# Side-chain chemistry at a nanobody interface with a MaoC-like domain

A site built from strands, loops and helix poses a mixed chemical problem. Its polar groups give up water when a binder covers them and need new partners, while its aromatic rings need nonpolar surface to rest against. The target here was a MaoC-like domain-containing protein from the Parcubacteria group, and the binder was a nanobody. All structures and binding outcomes below came from computational prediction, with nothing measured.

Target sequence: MTHEYTPNTYVFDELTIGQSYEFTRVIKDTDIKIFSELTGDRNPLHVDSEYARTTQFGGVVAHGMLVSSLFSTLVGMYLPGKYCLYLSQDLQFRNPLRPNEEVRVHGKIISKHASLRIIEIRTVVFGANDKVMVDGLAKVKVLK

Starting nanobody: EVQLVESGGGLVQAGGSLRLSCVASGIDIEYYAMAWYRQPPGNERDWVATIDRGGTSYADSVKGRFTVSRDNAKNTLYLQMNSLEPEDTATYYCWDGKSRIWGQGTLVTVSS

Co-folded model of the target and the binder:
């Protein structure tokens, strides 16, 4: 087992309000093609460069749901990691992401519910110059 | 058996600096998340900073003033604390993400 695939292992009492984590990722044009094939979302905005060029976006953009999928990595690997049960995710798609652009994925714990063992995480994907691409709220049960 | 031993705490005046150390044994700290937490007198333990293979993260209250680092050859985790404020007064604990144990803590007192 390589350490690069080992999730963090926070238990509920180790997590504090204001605790955060962030990482960077590039969503490649090949990732968009894979997501389109996997999910069946072949909307021309994501897969047809000729069509996308005619839209207000001027070219192909990543699926909002693909960009948002990076919150699964944040929650499932890092904050809290292994002992998470991902209950819900609110999403607001603020700005479209072009293929091959780097994003910064950020999560911050904004509340803890001790009796339910639930944390709420403000989840944001930032693009260039800290432009907000996706904003949302995760509710996560911490199983340990 | 994993052991974590914190040191470097003490009394310091506001605006001063202090460097905390956590010497680990029984674990190779290069491969696991390591963190600093602190417990102010009469309060719950708060997260301060984490270092893992993906990078470092900091609580908003310490960002820009504190730096977490590690020396893998010495198996030692560090917390450099600059521009200390009375609100930083706490017992500071080292934490390892593999065994999830705590050290004994080292007391930092920041006087006004």
């Amino acid at each position: 087992m390589t350490h690069e695939y080992t999730p963090n292992t926070y238990v509920f009492d180790e997590l504090t309000i204001g605790q955060s984590y962030e990482f960077t990722r590039v969503i490649k044009d090949t990732d968009i093609k894979i997501f389109s094939e996997l999910t069946g979302d072949r909307n021309p905005l994501h897969v047809d460069s000729e069509y996308a060029r005619t839209t207000q976006f001027g070219g192909v953009v990543a699926h909002g749901m693909l960009v948002s999928s990076l919150f699964s990595t944040l929650v499932g690997m890092y904050l809290p990691g292994k002992y998470c049960l991902y209950l819900s995710q609110d999403l607001q798609f603020r700005n479209p992401l072009r293929p091959n652009e780097e994003v910064r994925v950020h999560g911050k714990i904004i509340s803890k519910h001790a009796s339910l063992r639930i944390i709420e995480i403000r989840t944001v994907v930032f693009g260039a110059n800290d432009k907000v691409m996706v904003d949302g709220l995760a509710k996560v049960k911490v199983l340990k | 058996e994993v052991q974590l031993v914190e040191s470097g705490g003490g009394l310091v005046q506001a605006g001063g600096s202090l460097r905390l150390s956590c010497v680990a044994s029984g674990i190779d700290i290069e491969y696991y998340a390591m963190a600093w937490y602190r417990q102010p007198p009469g309060n719950e333990r708060d997260w301060v900073a984490t270092i893992d293979r993906g990078g470092t993260s900091y609580a908003d209250s310490v960002k820009g003033r504190f730096t977490v680092s590690r020396d893998n050859a010495k198996n030692t985790l560090y917390l450099q604390m600059n521009s200390l404020e009375p609100e930083d007064t706490a017992t500071y604990y080292c934490w390892d993400g593999k065994s999830r144990i705590w050290g004994q803590g080292t007391l930092v007192t920041v006087s006004s």

Numbering runs sequentially along each chain rather than following an antibody scheme. Substitutions always belong to the binder. Each variant was built on and compared with the reference, the best design up to that point.

## G54A + R100E

In CDR2, G54 grazed target Y21. In CDR3, R100 packed against target V11 and formed a salt bridge with target E14. The variant's affinity was estimated to be lower than that of the starting design. No reliable pose emerged. Placing a carboxylate beside target E14 plausibly turned attraction into repulsion, though the alanine may also have contributed.

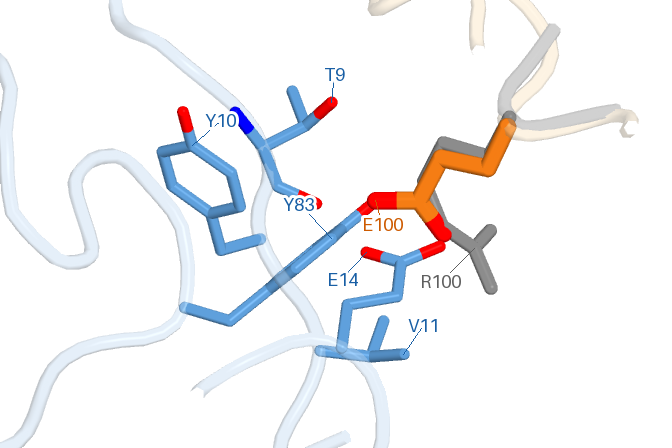
R100E overlaid on the reference pose near target V11 and E14, with the old side chain gray, the new one orange and target residues blue. Dashes in these pictures mark polar contacts in a single prediction; the text follows the consensus of the predictions, so the two can differ.

## T50S + S57D

Both positions lay in CDR2, where T50 hydrogen-bonded to target Y10 and S57 rested on target Y21. The pair was predicted to destabilize the complex. The binder could not be placed with confidence. Aspartate may have been poorly suited to a spot near target Y21 and the acidic E22.

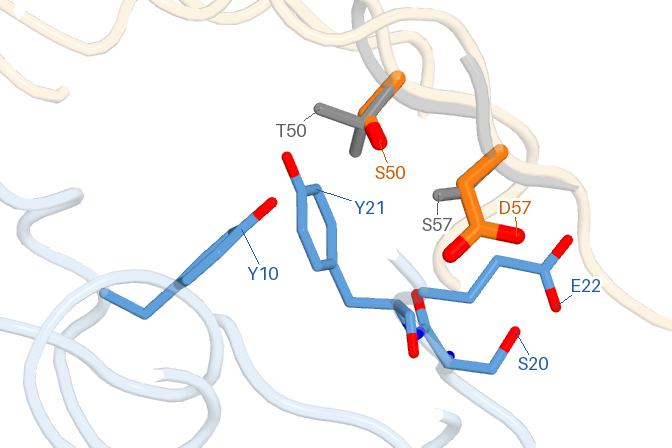
T50S and S57D overlaid on the reference pose near target Y10, Y21 and E22.

## Y31R + R100Q

Y31 in CDR1 packed against target H3, and R100 paired with target E14. Against the reference, this variant likely lost on predicted binding. Its pose was uncertain. Glutamine cannot form a salt bridge and arginine lacks tyrosine's ring, so either loss could have mattered.

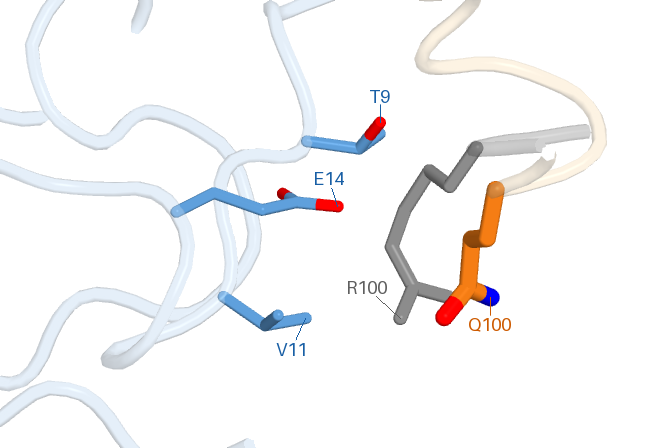
R100Q overlaid on the reference pose beside target T9, V11 and E14.

## Y31W + S57G

Y31 lay against target H3, and S57 against target Y21. The model marked this variant as probably far tighter than the reference, and it became the new reference.

W31 still packed on target H3, while G57 only brushed target S20 and Y21. The larger change came nearby: the backbones of binder G55, T56 and Y58 gained hydrogen bonds to target Y21, E22 and S20, respectively. Binder Y37 lost its contacts with target E14, and binder W95 lost its hydrogen bond to that residue. Removing the serine side chain may have let CDR2 settle along the target strand, although the tryptophan's share could not be separated.

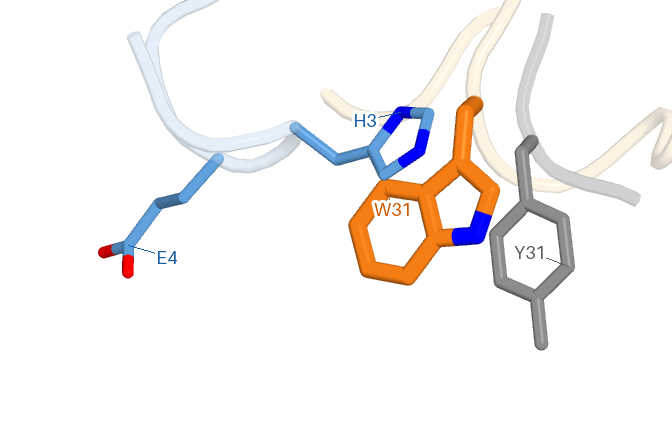
Y31W beside target H3 and E4.

## W31Y + D52T

W31 packed on target H3. D52 in CDR2 hydrogen-bonded to target N8 and Y21 and packed against target Y21 and Y78. In this model, the substitutions appeared to leave the binder much worse at binding. No dependable pose remained. Threonine probably could not reproduce the carboxylate's hydrogen bonds, and the smaller ring at position 31 may have added to the cost.

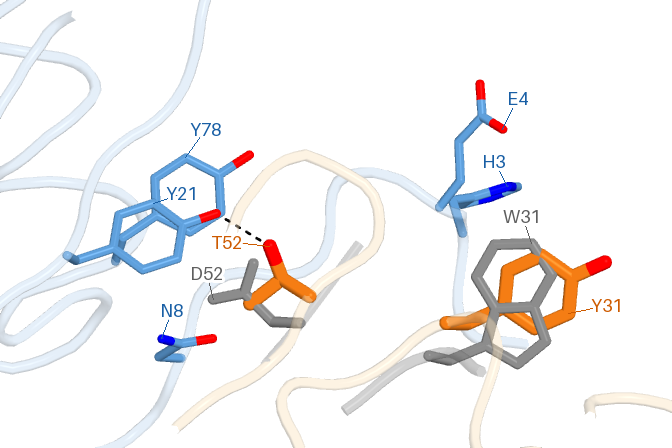
W31Y and D52T among target H3, N8, Y21 and Y78.

## T50N + G54R

T50 now made only marginal contact with target Y10, as did G54 with target Y21, F23 and Y78. The variant's affinity was estimated to exceed that of the reference, so both substitutions were carried forward.

N50 hydrogen-bonded to target Y10 and to the backbone of target S20. R54 packed on target F23 and Y78 and hydrogen-bonded to the backbone of target T24. An amide can both donate and accept hydrogen bonds, while arginine can lie along aromatic rings and still reach a carbonyl. Both positions therefore plausibly contributed.

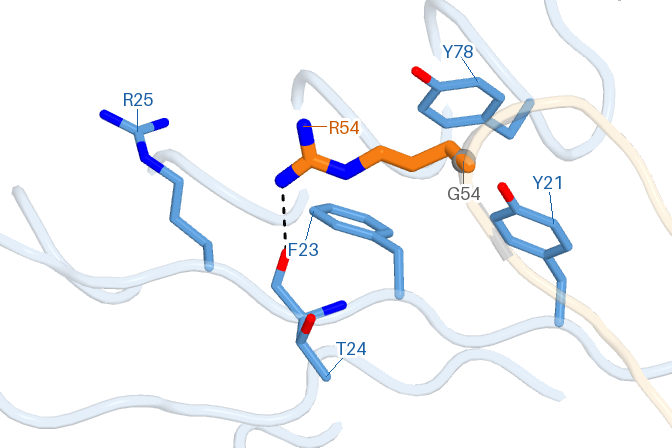
G54R beside target F23, T24 and Y78.

## G55H + R100Y

The backbone of G55 bonded to target Y21, while R100 hydrogen-bonded to target T9 and kept its salt bridge with target E14. This pair was predicted to destabilize the complex severely. The model found no convincing pose. Tyrosine removed the positive charge, and histidine may have crowded the strand contact.

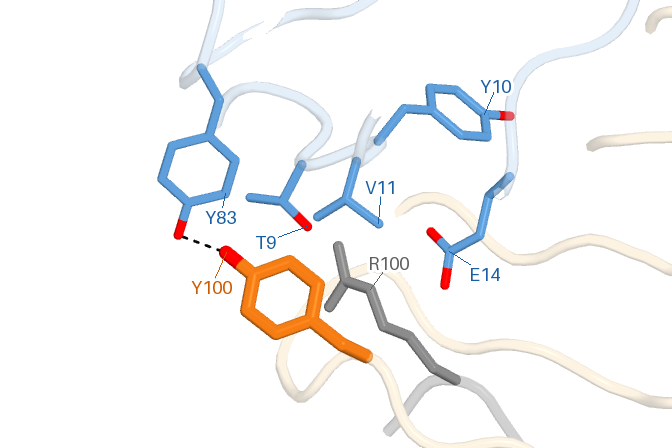
R100Y near target T9, V11 and E14.

## Y32F + D52W

Y32 in CDR1 only skimmed target H3, whereas D52 bonded to target N8 and Y21. Against the reference, the variant likely lost by a wide margin in predicted binding. Its placement was unresolved. A bulky indole replacing a small, well-connected carboxylate seemed a likelier cause than the loss of a hydroxyl at position 32.

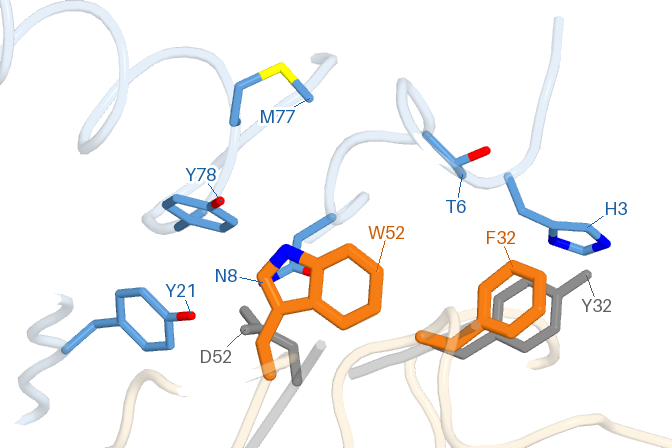
Y32F and D52W near target H3, N8, Y21 and Y78.

## R53Q + G55R

R53 in CDR2 made glancing contact with target E4, and G55 bonded through its backbone to target Y21. The prediction flagged the variant as probably far looser than the reference. No pose could be trusted. Glycine adopts backbone angles that are costly for other residues, so arginine at position 55 may have distorted the loop.

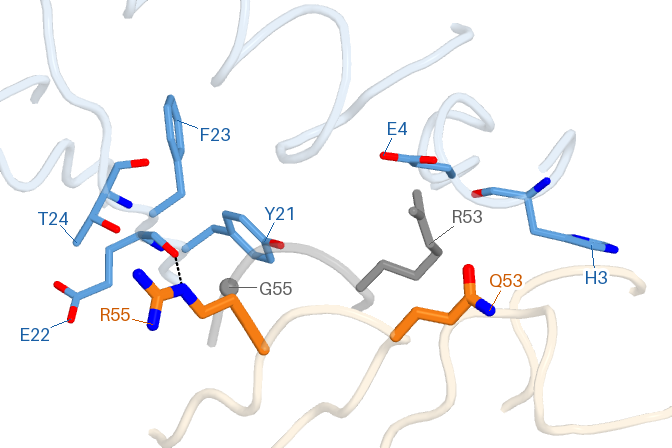
R53Q and G55R near target E4, Y21 and E22.

## G55D + G57P

G55 hydrogen-bonded to target Y21, and G57 lay lightly against target S20 and Y21. In this model, the binder appeared to become much worse at binding. It had no well-defined pose. Proline restricts the backbone and lacks an amide hydrogen, while aspartate brought negative charge near target E22. Either could have disrupted the strand pairing.

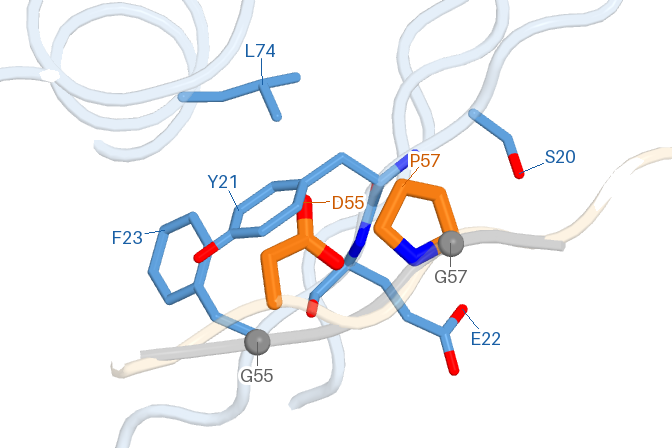
G55D and G57P overlaid on the reference pose along target S20, Y21, E22 and F23.

## G55S + T56G

G55 bonded to target Y21, and its CDR2 neighbor T56 shared a backbone-to-backbone hydrogen bond with target E22. Estimated affinity fell far below that of the reference. The complex was not confidently modelled. Even serine may have been too large at position 55, or losing threonine, which favors extended strands, may have loosened the segment.

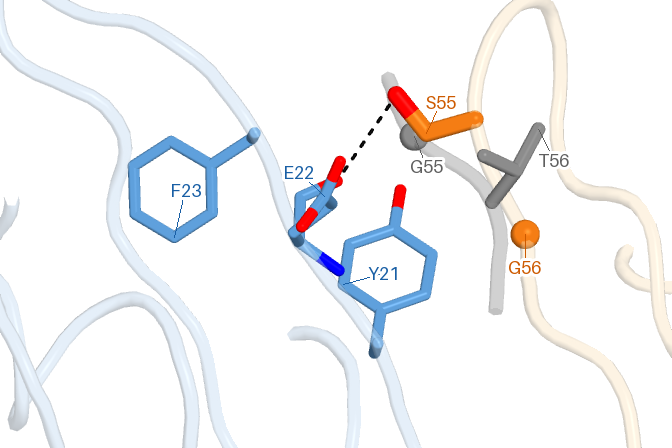
G55S and T56G beside target Y21, E22 and F23.

## A33S + Y58W

A33 in CDR1 touched target N8 and Y10 lightly, and the backbone of Y58 in CDR2 bonded to target S20. The pair was predicted to destabilize the complex greatly. Yet S33 gained a hydrogen bond to target Y10, and W58 kept the bond to target S20. The contacts did not explain the result, a reminder that an added hydrogen bond need not improve a design.

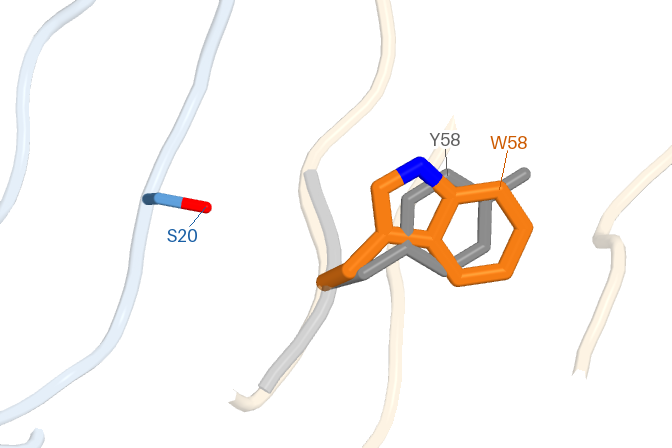
Y58W beside target S20.

## D52Y + G55L

D52 hydrogen-bonded to target N8 and Y21, and the backbone of G55 also engaged target Y21. Against the reference, this variant likely lost heavily on predicted binding. No credible pose was found. Both substitutions added bulk around the same target tyrosine, which may have held CDR2 away from it.

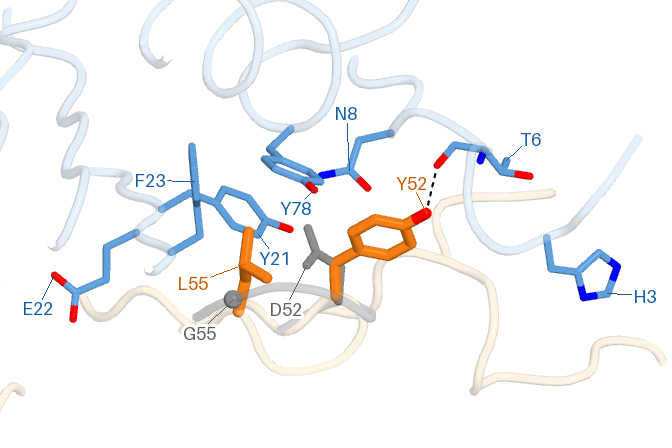
D52Y and G55L around target N8, Y21 and Y78.

## N50W + G57N

N50 bridged target Y10 and the backbone of target S20, with G57 just touching target S20 and Y21. The model flagged the variant as probably much looser. Its binding position was unclear. Tryptophan probably could not fit where the amide had bridged, and asparagine put a side chain back at position 57, close to the target strand.

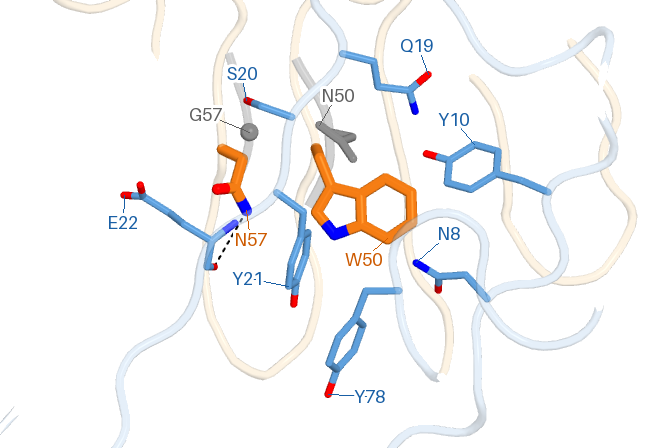
N50W and G57N near target Y10, S20 and Y21.

## N50L + G57L

The starting point was again N50, bonded to target Y10 and S20, and G57, grazing target S20 and Y21. In this model, the leucines appeared to leave the binder far worse at binding. The pose was again unreliable. Leucine resembles asparagine in size but its side chain cannot hydrogen-bond, so lost polarity at position 50 or crowding at 57 could have been responsible.

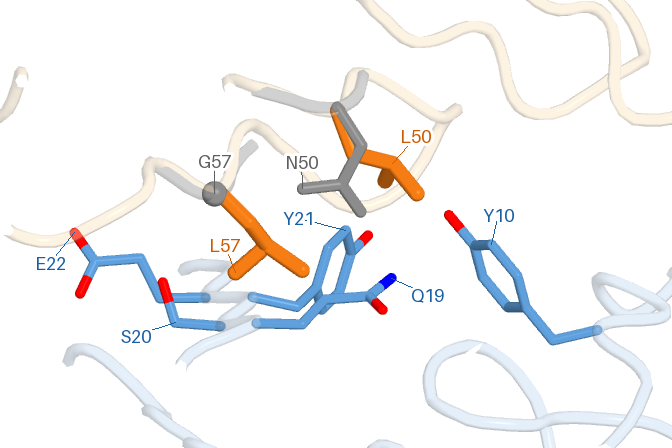
N50L and G57L overlaid on the reference pose near target Y10, S20 and Y21.

## W31N + R54Y

W31 packed on target H3, while R54 lay on target F23 and Y78 and bonded to the backbone of target T24. The variant's affinity was estimated to be lower than that of the reference. N31 made no persistent target contact, and Y54 retained only the packing on target Y78. Asparagine was presumably too small to cover the histidine, and tyrosine seemed to lack arginine's flexible reach.

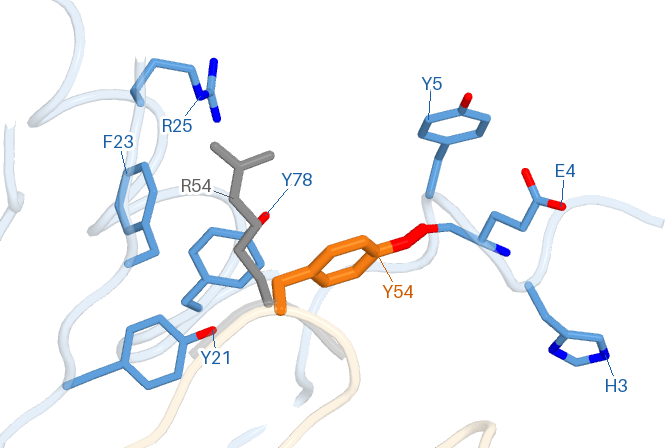
R54Y near target F23, R25 and Y78.

## Y32G + R53E

Y32 had only slight contact with target H3, and R53 with target E4. This pair was predicted to stabilize the complex, and the variant became the reference.

The new residues themselves touched little: G32 grazed target N8, and E53 grazed target H3, T6 and Y78. However, binder W31 gained a hydrogen bond to target H3 and packing on target T6, while binder G97 and R100 each lost a hydrogen bond to target T9. Removing the ring at position 32 may have let W31 settle closer, though neither substitution was tested alone.

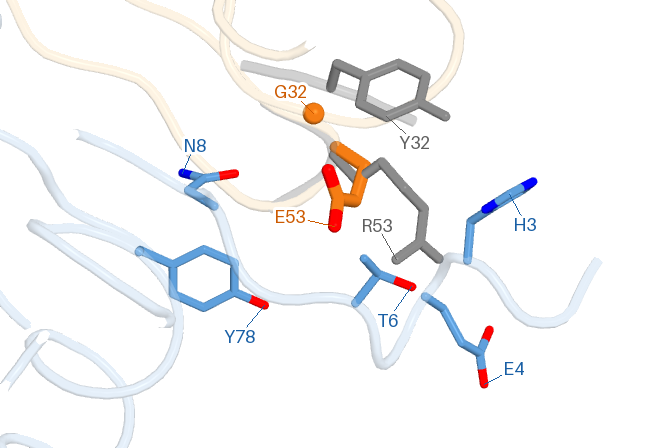
Y32G and R53E near target H3, T6, N8 and Y78.

## What this target wants from a binder

The best design overall carried Y31W + Y32G + T50N + R53E + G54R + S57G. It was predicted to bind far better than the starting nanobody, with a confidently modelled interface.

Final nanobody: EVQLVESGGGLVQAGGSLRLSCVASGIDIEWGAMAWYRQPPGNERDWVANIDERGTGYADSVKGRFTVSRDNAKNTLYLQMNSLEPEDTATYYCWDGKSRIWGQGTLVTVSS

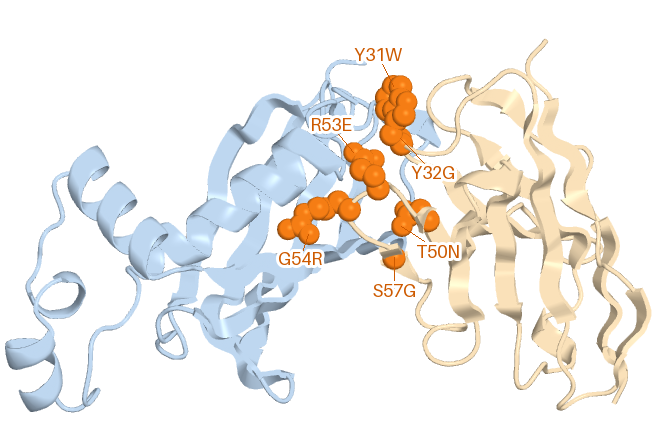
The final complex, with the target pale blue, the binder pale orange and side chains that differ from the start as orange spheres.

The predictions favored a CDR2 backbone lying along target S20, Y21 and E22, bonded through binder G55, T56 and Y58, with glycine at positions 55 and 57. Around it, they favored compact polar side chains: N50 for target Y10, Q19 and S20, and D52 for target N8 and Y21. The long side chain of R54 suited target F23, T24 and Y78.

Elsewhere, the favored arrangement put a large aromatic, W31, on target H3 and T6, with G32 beside it and A33 against target N8 and Y10. Positive charge at R100 met target E14. Unvaried throughout, binder W47 covered target G18 to S20, W95 packed on target Y10 and E14, and D60 formed a salt bridge with target K108.

Because substitutions always came in pairs, these preferences remain inferences. The predictions argued against adding side chains at positions 55 or 57, placing hydrophobic bulk at 50 or 52, and removing the positive charge at 100.